Engineer: A leucine on the last helix of our target, 50S ribosomal protein L7 from Clostridiaceae, marks a site that also takes in a neighbouring strand.

The target is: MSRFLSFLGITRKSGNAVLGYNKNEETLRTGRLHLLIVSKDAAQNTKEKFVKLAGEAGVPLIEDFTPYELGQALGMDEIAVVGIKDAKMAAKLLSIAGQGQENNK

The starting nanobody is: EVQLVESGGGVVQPGGSLRLSCAASGFTISDYTMYWYRQAAGIERELIATIKRDGSTMYVDSVKGRFTISRDNSENTMYLQMNSLRAEDTGLYYCARVDPGGIVKFYWGQGTLVTVSS

Structure prediction before any mutation:
Amino acid sequence: MSRFLSFLGITRKSGNAVLGYNKNEETLRTGRLHLLIVSKDAAQNTKEKFVKLAGEAGVPLIEDFTPYELGQALGMDEIAVVGIKDAKMAAKLLSIAGQGQENNK
Amino acid sequence: EVQLVESGGGVVQPGGSLRLSCAASGFTISDYTMYWYRQAAGIERELIATIKRDGSTMYVDSVKGRFTISRDNSENTMYLQMNSLRAEDTGLYYCARVDPGGIVKFYWGQGTLVTVSS
Repeated sequence: MSRFLSFLGITRKSGNAVLGYNKNEETLRTGRLHLLIVSKDAAQNTKEKFVKLAGEAGVPLIEDFTPYELGQALGMDEIAVVGIKDAKMAAKLLSIAGQGQENNK
Repeated sequence: EVQLVESGGGVVQPGGSLRLSCAASGFTISDYTMYWYRQAAGIERELIATIKRDGSTMYVDSVKGRFTISRDNSENTMYLQMNSLRAEDTGLYYCARVDPGGIVKFYWGQGTLVTVSS
């Protein structure tokens, strides 16, 4: 399991993960999320909605992983949308995500 | 074209101060959440400070109380004031913008080197 997915599991254990479409939509509108993860294989309308909502809220969105991979990391079968309520845990996940990215030029 | 240019790094004694600048072009800095990262030799790049569009800030524990992130929207520039510097603060400092549309995309500067040594 990747370092990202391993740390994601810790966010659930500490009560800092917001799980699923409806709770994340609600929590995002209140401004209490610091990071969103949406599965790359989520339904197109789900991806489009959360890209729009995250953009409006200024919340970074990671579009990656299958619903199965996210589910396994969180002790569930499958899940397409996960939010992070804790700023420090979101910062750690963003640090991990930043390791593999280069500037486009 | 989106560009970020860091400056202000240098060699400083422990306990000293530096102010880093991140000049942005190709976008308005106040429209985005902006980040400072640092990378020590042999260590992964880590996020250390954030300033949101509304001006609210977040710091990781290792820099909290010593570093202050700010921005000047008229100069389209973000700053990192670093006080009480320690040897473990040595590293390459990057500013970043994250584009939340679709896949998270980091826009990095080239970095500015901070060396804290006696």

Analyst: That is target Leu94, numbering sequentially along each chain rather than by an antibody scheme. All structures and outcomes here come from computation, not measurement. Each round edits the parent sequence, the best design so far.

Engineer: We begin with binder threonine 33 to leucine and proline 100 to phenylalanine. Thr33, in CDR1, hydrogen-bonds to the backbone of target Gly58, while Pro100, in CDR3, grazes target Gly55. Does the pair improve binding, or is it a liability?

Analyst: It's a predicted liability. No reliable binding pose emerges, and neither edit can be blamed alone.

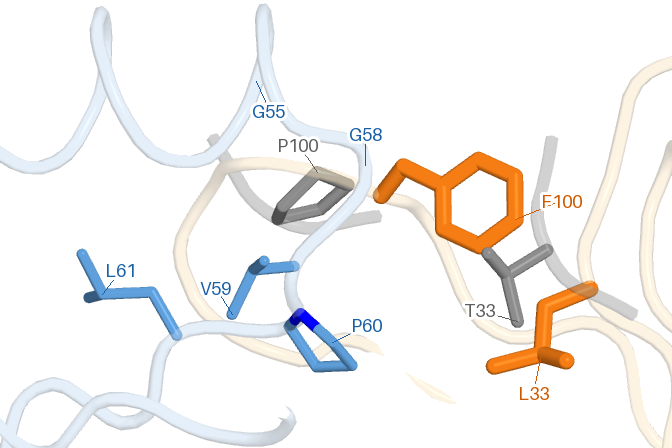
Threonine 33 to leucine and proline 100 to phenylalanine, with old side chains gray, new ones orange, and target residues including Gly55 and Gly58 blue. In every panel, a dashed line is a polar contact in that particular model; only those that persist from model to model count as bonds in the text.

Engineer: In CDR2, Arg53 hydrogen-bonds to the backbone of target Gly55; in CDR3, Lys105 brushes target Gln101 and Asn104. Could arginine 53 to methionine with lysine 105 to asparagine cost the binder some grip?

Analyst: Yes, the modelled grip loosens, and the binder's placement becomes uncertain. Methionine's side chain cannot donate that hydrogen bond, though either edit might be responsible.

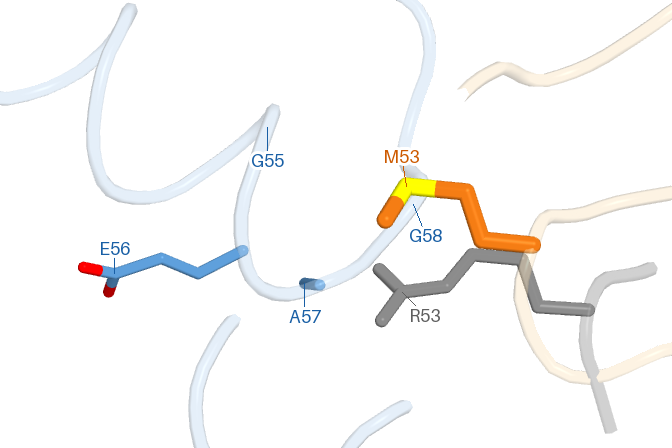
Arginine 53 to methionine, near target Gly55 through Gly58.

Engineer: Threonine 33 to phenylalanine removes the hydroxyl that bonds to target Gly58. Is my colleague right that this variant binds more poorly?

Analyst: No, predicted binding is comparable, and the parent sequence stays. The ring lies against target Gly58, Val59 and Pro60, so nonpolar contact may offset the lost bond.

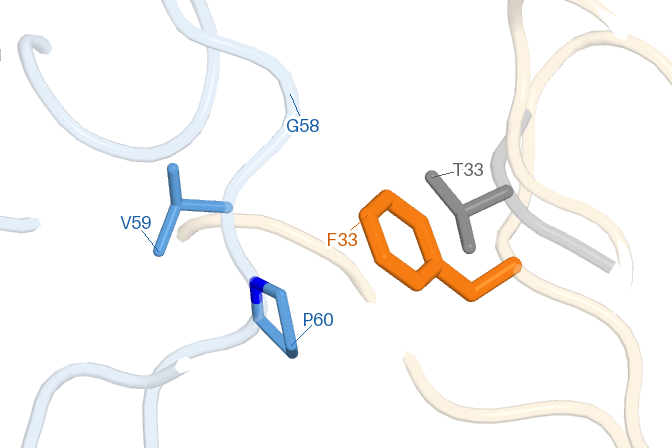
Threonine 33 to phenylalanine, with target Gly58, Val59 and Pro60.

Engineer: Lys52, in CDR2, just reaches target Leu33 and His34. Would you expect lysine 52 to asparagine to destabilise the complex?

Analyst: Yes, it is predicted to be destabilised, with no clear pose. Such faint contacts hardly explain that; perhaps a short polar side chain suits this position poorly.

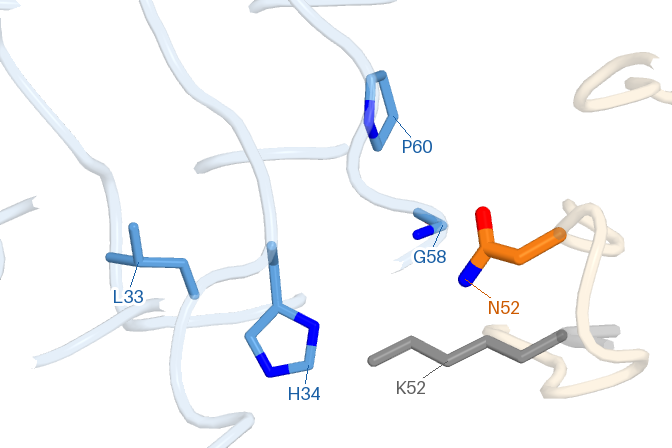
Lysine 52 to asparagine, with target Leu33 and His34.

Engineer: Next come methionine 58 to tyrosine and proline 100 to glycine. Met58, in CDR2, skims target Ala87 and Ala91, as Pro100 does target Gly55. Improvement or liability?

Analyst: A liability, in the prediction, and no convincing complex forms. Tyrosine may crowd the helix, or glycine may slacken CDR3; the effects cannot be separated.

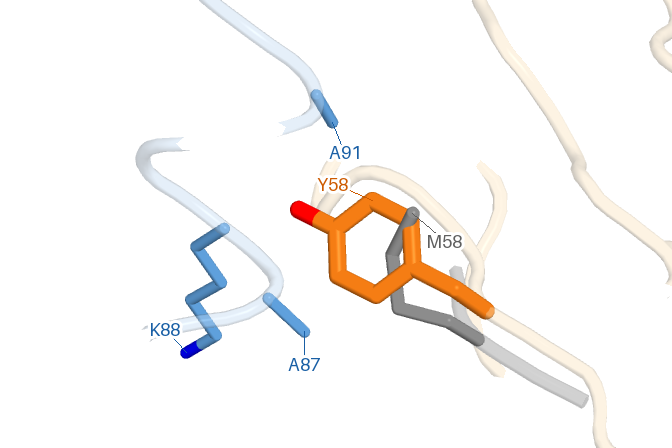
Methionine 58 to tyrosine, with target Ala87, Lys88 and Ala91.

Engineer: Could tyrosine 107 to phenylalanine weaken the grip? This CDR3 tyrosine only grazes target Asn103.

Analyst: No, the computed grip stays about as before, and the edit isn't kept. Phe107 has no lasting target contact, suggesting the hydroxyl matters little. Elsewhere, binder Arg45 gains a salt bridge to target Glu102, while binder Trp108 leaves target Gly98.

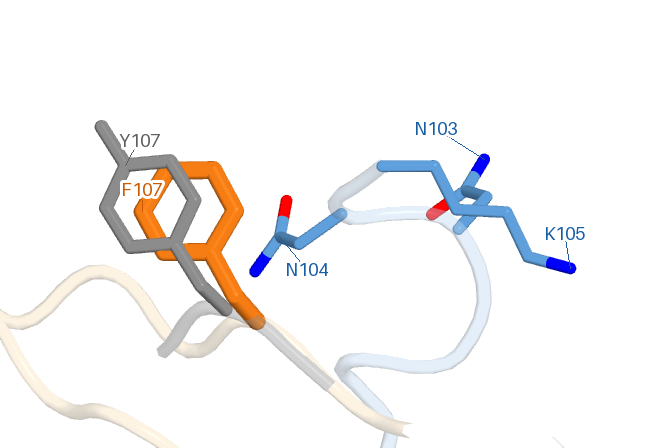
Tyrosine 107 to phenylalanine, with target Asn103, Asn104 and Lys105.

Engineer: Phe106, in CDR3, rests on target Ala97, Gly98 and Gln101, and its backbone hydrogen-bonds to that glutamine. My colleague thinks phenylalanine 106 to tryptophan weakens binding. Your opinion?

Analyst: The prediction agrees with your colleague. The variant has no dependable pose, so I can only infer that the larger ring is awkward in this particular parent sequence.

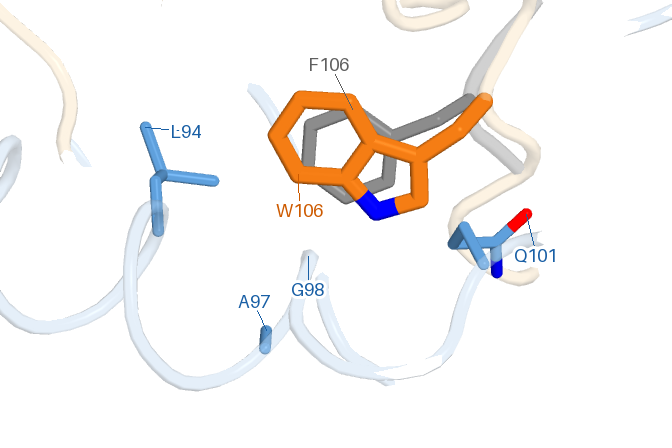
Phenylalanine 106 to tryptophan, with target Leu94, Ala97, Gly98 and Gln101.

Engineer: Would arginine 53 to serine with phenylalanine 106 to arginine destabilise the complex? The old residues bond to target Gly55 and cover the helix around target Gly98, respectively.

Analyst: Yes, destabilisation is expected, and the pose is unresolved. Serine may be too short for the bond, or charged arginine a poor substitute for a nonpolar ring.

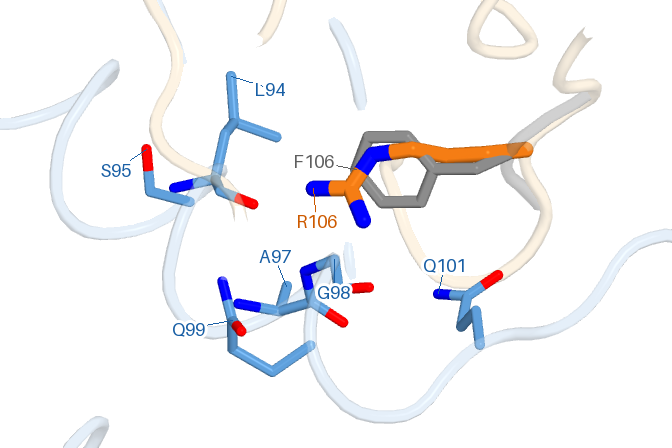
Phenylalanine 106 to arginine, laid onto the earlier pose, with target Leu94, Ala97, Gly98 and Gln101.

Engineer: Does lysine 52 to leucine improve binding, or is it a liability? The lysine still has only glancing contact with target Leu33 and His34.

Analyst: It improves predicted binding greatly and enters the parent sequence. The pose shifts, and Leu52 sits against target Ala87, Lys88 and Ala91, whose methyl groups and lysine stem probably suit a compact hydrophobic partner.

Binder Tyr35 and Tyr37 leave target Leu94 and hydrogen-bond to the backbones of target Ala91 and Ser95, respectively, with Tyr35 also leaning on that serine. Binder Arg45 loses its backbone bond to target Gln99.

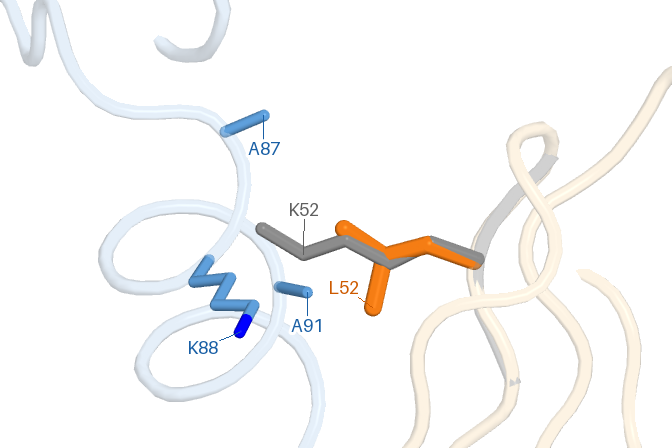
Lysine 52 to leucine, with the old binder laid onto the new pose, beside target Ala87, Lys88 and Ala91.

Engineer: Binder Met58 now lies against target Lys88. Could methionine 58 to leucine cost some grip?

Analyst: Yes, the predicted grip loosens. Leu58 scarcely meets that lysine, probably because branched leucine lacks methionine's flexible reach.

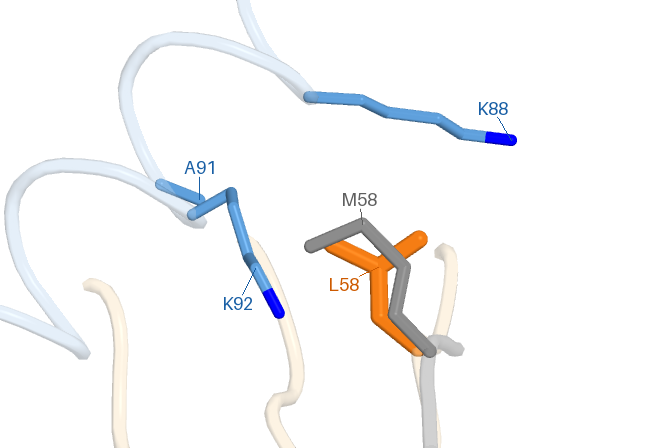
Methionine 58 to leucine, with target Lys88, Ala91 and Lys92.

Engineer: Asp99, in CDR3, lightly touches target Pro60. Is it true, as my colleague thinks, that aspartate 99 to asparagine gives a poorer binder?

Analyst: No, it is predicted to bind more strongly, and the edit is kept. Asn99 touches that proline just as lightly, while binder Leu47 gains a backbone hydrogen bond to target Gln99. Removing a charge near the interface may help, but the local contacts don't explain the gain.

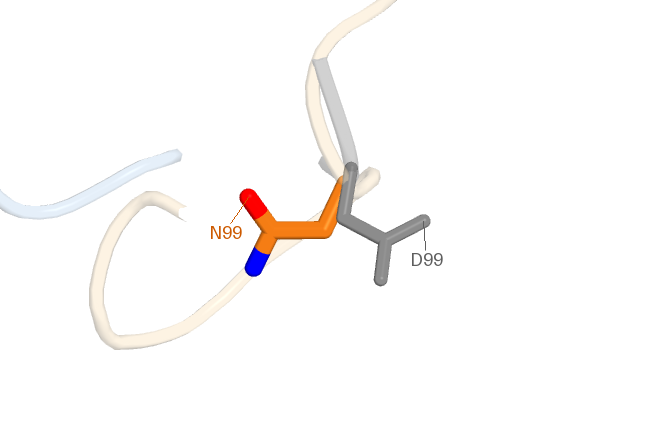
Aspartate 99 to asparagine, with no target residue close enough to draw.

Engineer: Would proline 100 to leucine with phenylalanine 106 to tryptophan destabilise the complex? Pro100 now pairs backbone to backbone with target Val59, and Phe106 covers target Ala97, Gly98 and Gln101.

Analyst: No, the modelled complex is stabilised, and both edits carry forward. Leu100 keeps the backbone bond, Trp106 contacts target Leu94, Gly98 and Gln101, and binder Leu47 loses its new bond.

Tryptophan alone hurt earlier, so context appears to matter. The shifted pose or Leu100 may let its ring reach the target leucine, but neither edit earns separate credit.

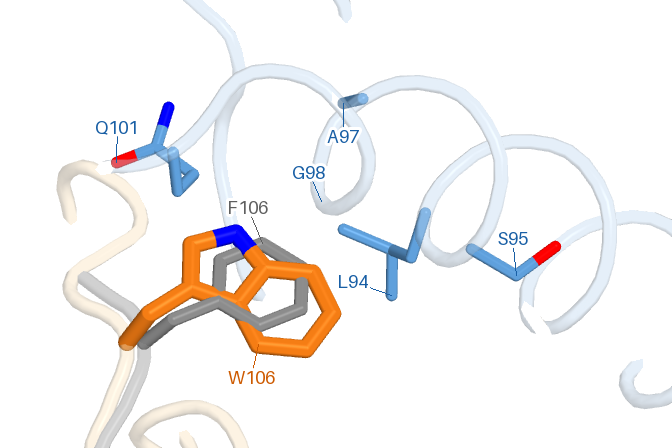
Phenylalanine 106 to tryptophan, with target Leu94, Gly98 and Gln101.

Engineer: Does asparagine 99 to tryptophan help, or is it a liability? Asn99 still only brushes target Pro60.

Analyst: It's a severe predicted liability, leaving no trustworthy pose. So much bulk may distort CDR3 near its pairing with the target strand.

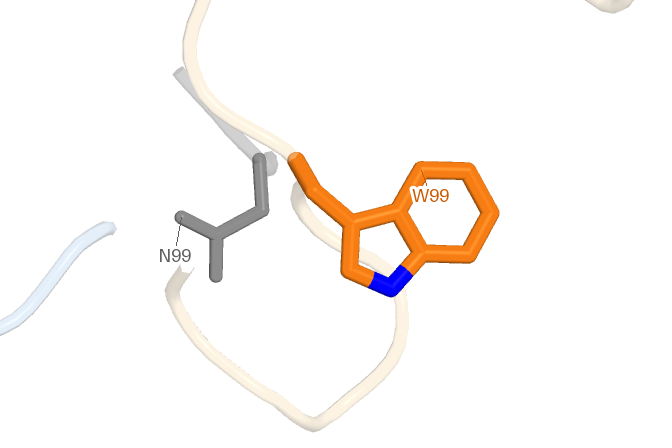
Asparagine 99 to tryptophan, laid onto the earlier pose, with no target residue close enough to draw.

Engineer: Could leucine 52 to tyrosine cost grip, where the leucine meets target Ala87, Lys88 and Ala91?

Analyst: Yes, the computed grip loosens sharply, and the binder finds no settled position. Taking lysine, asparagine and tyrosine together, this spot seems to favor a nonpolar side chain of moderate size.

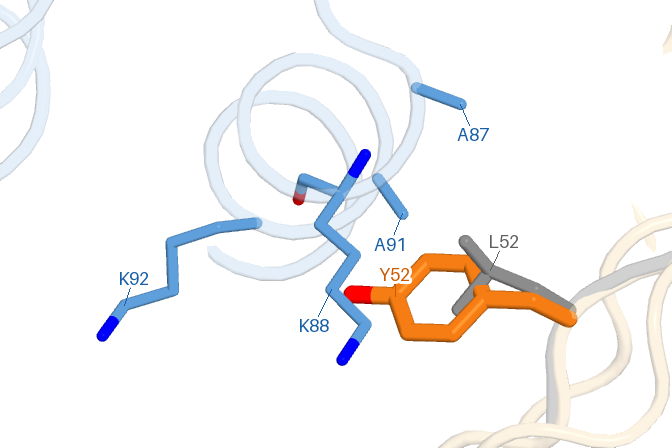
Leucine 52 to tyrosine, laid onto the earlier pose, with target Ala87, Lys88 and Ala91.

Engineer: Binder Trp106 spans target Leu94, Gly98 and Gln101. My colleague expects poorer binding from tryptophan 106 to serine. Do you?

Analyst: Yes, predicted binding is far poorer, with no credible pose. Glycine leaves a flat patch on the target helix that a ring can cover and little serine presumably cannot.

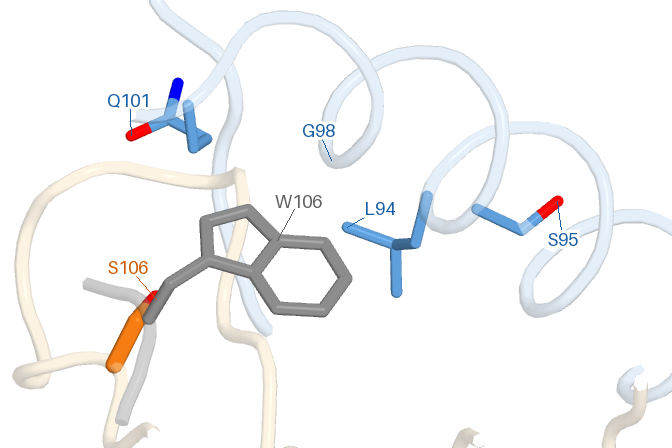
Tryptophan 106 to serine, laid onto the earlier pose, with target Leu94, Gly98 and Gln101.

Engineer: In CDR1, Tyr35 bonds to target Ala91 and rests on target Ser95; in CDR3, Gly102 shares backbone hydrogen bonds with target Val59 and Leu61. Would tyrosine 35 to leucine with glycine 102 to isoleucine destabilise the complex?

Analyst: Yes, it is predicted to be greatly destabilised, its arrangement uncertain. Leucine lacks the bonding hydroxyl, and isoleucine may obstruct the backbone pairing. Either could suffice.

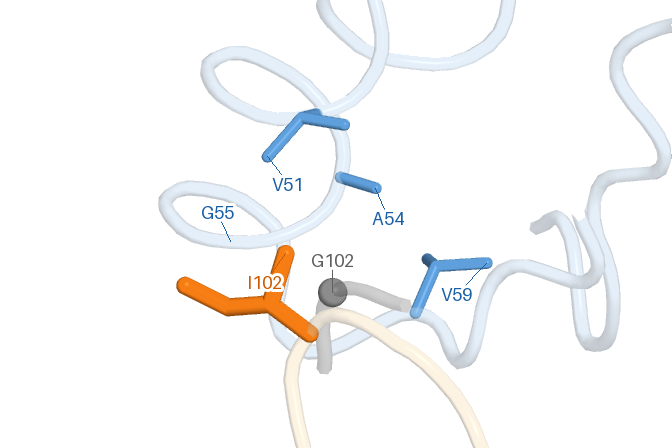
Glycine 102 to isoleucine, with target Val51, Ala54, Gly55 and Val59.

Engineer: Val104, in CDR3, nestles among target Pro60, Leu61, Ile62 and Leu94, pairing with the backbone of Leu61. Is valine 104 to tyrosine an improvement or a liability?

Analyst: A large liability, as modelled, and no definite pose remains. The space between strand and helix probably cannot hold tyrosine.

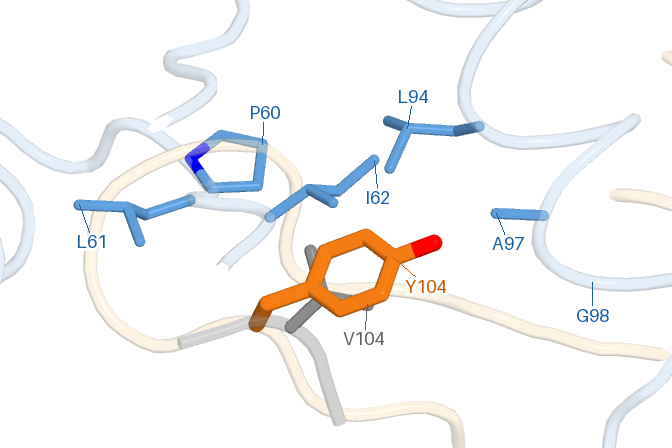
Valine 104 to tyrosine, laid onto the earlier pose, with target Pro60, Leu61, Ile62 and Leu94.

Engineer: Which design comes out best?

Analyst: The one combining lysine 52 to leucine, aspartate 99 to asparagine, proline 100 to leucine and phenylalanine 106 to tryptophan. It is predicted to bind far better than the start, with a confidently modelled interface.

Its sequence is: EVQLVESGGGVVQPGGSLRLSCAASGFTISDYTMYWYRQAAGIERELIATILRDGSTMYVDSVKGRFTISRDNSENTMYLQMNSLRAEDTGLYYCARVNLGGIVKWYWGQGTLVTVSS

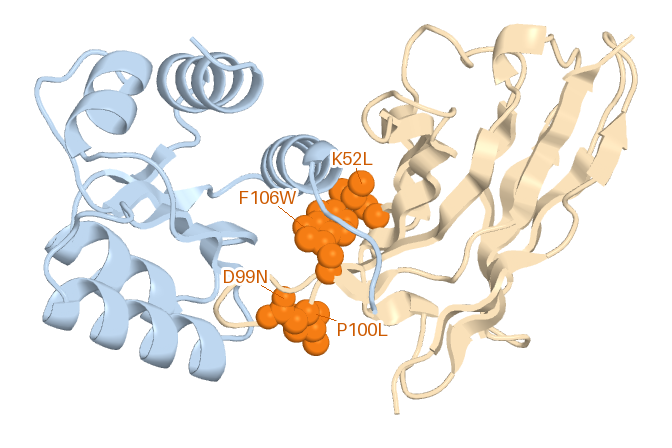
The whole final complex, with the target pale blue, the binder pale orange and side chains that differ from the start as orange spheres.

Engineer: So what does this target want from a binder?

Analyst: The predictions favor a CDR3 that pairs with the backbone of target Val59 and Leu61 through binder positions 100, 102 and 104. Glycine at 102 seems worth preserving, as does compact valine at 104, with neutral asparagine nearby at 99.

Along the helix, they favor binder leucine at 52 against target Ala87 and Ala91, methionine at 58 reaching target Lys88, and an aromatic ring at 106 over target Gly98, its best size depending on context. Binder Tyr35 and Tyr37 supply hydrogen bonds to the helix backbone, while framework Arg45 and Trp108 hold the target's tail.

They argue against bulky aromatics at binder positions 52, 99 and 104, polar residues at 52 and 106, and a shorter reach at 58.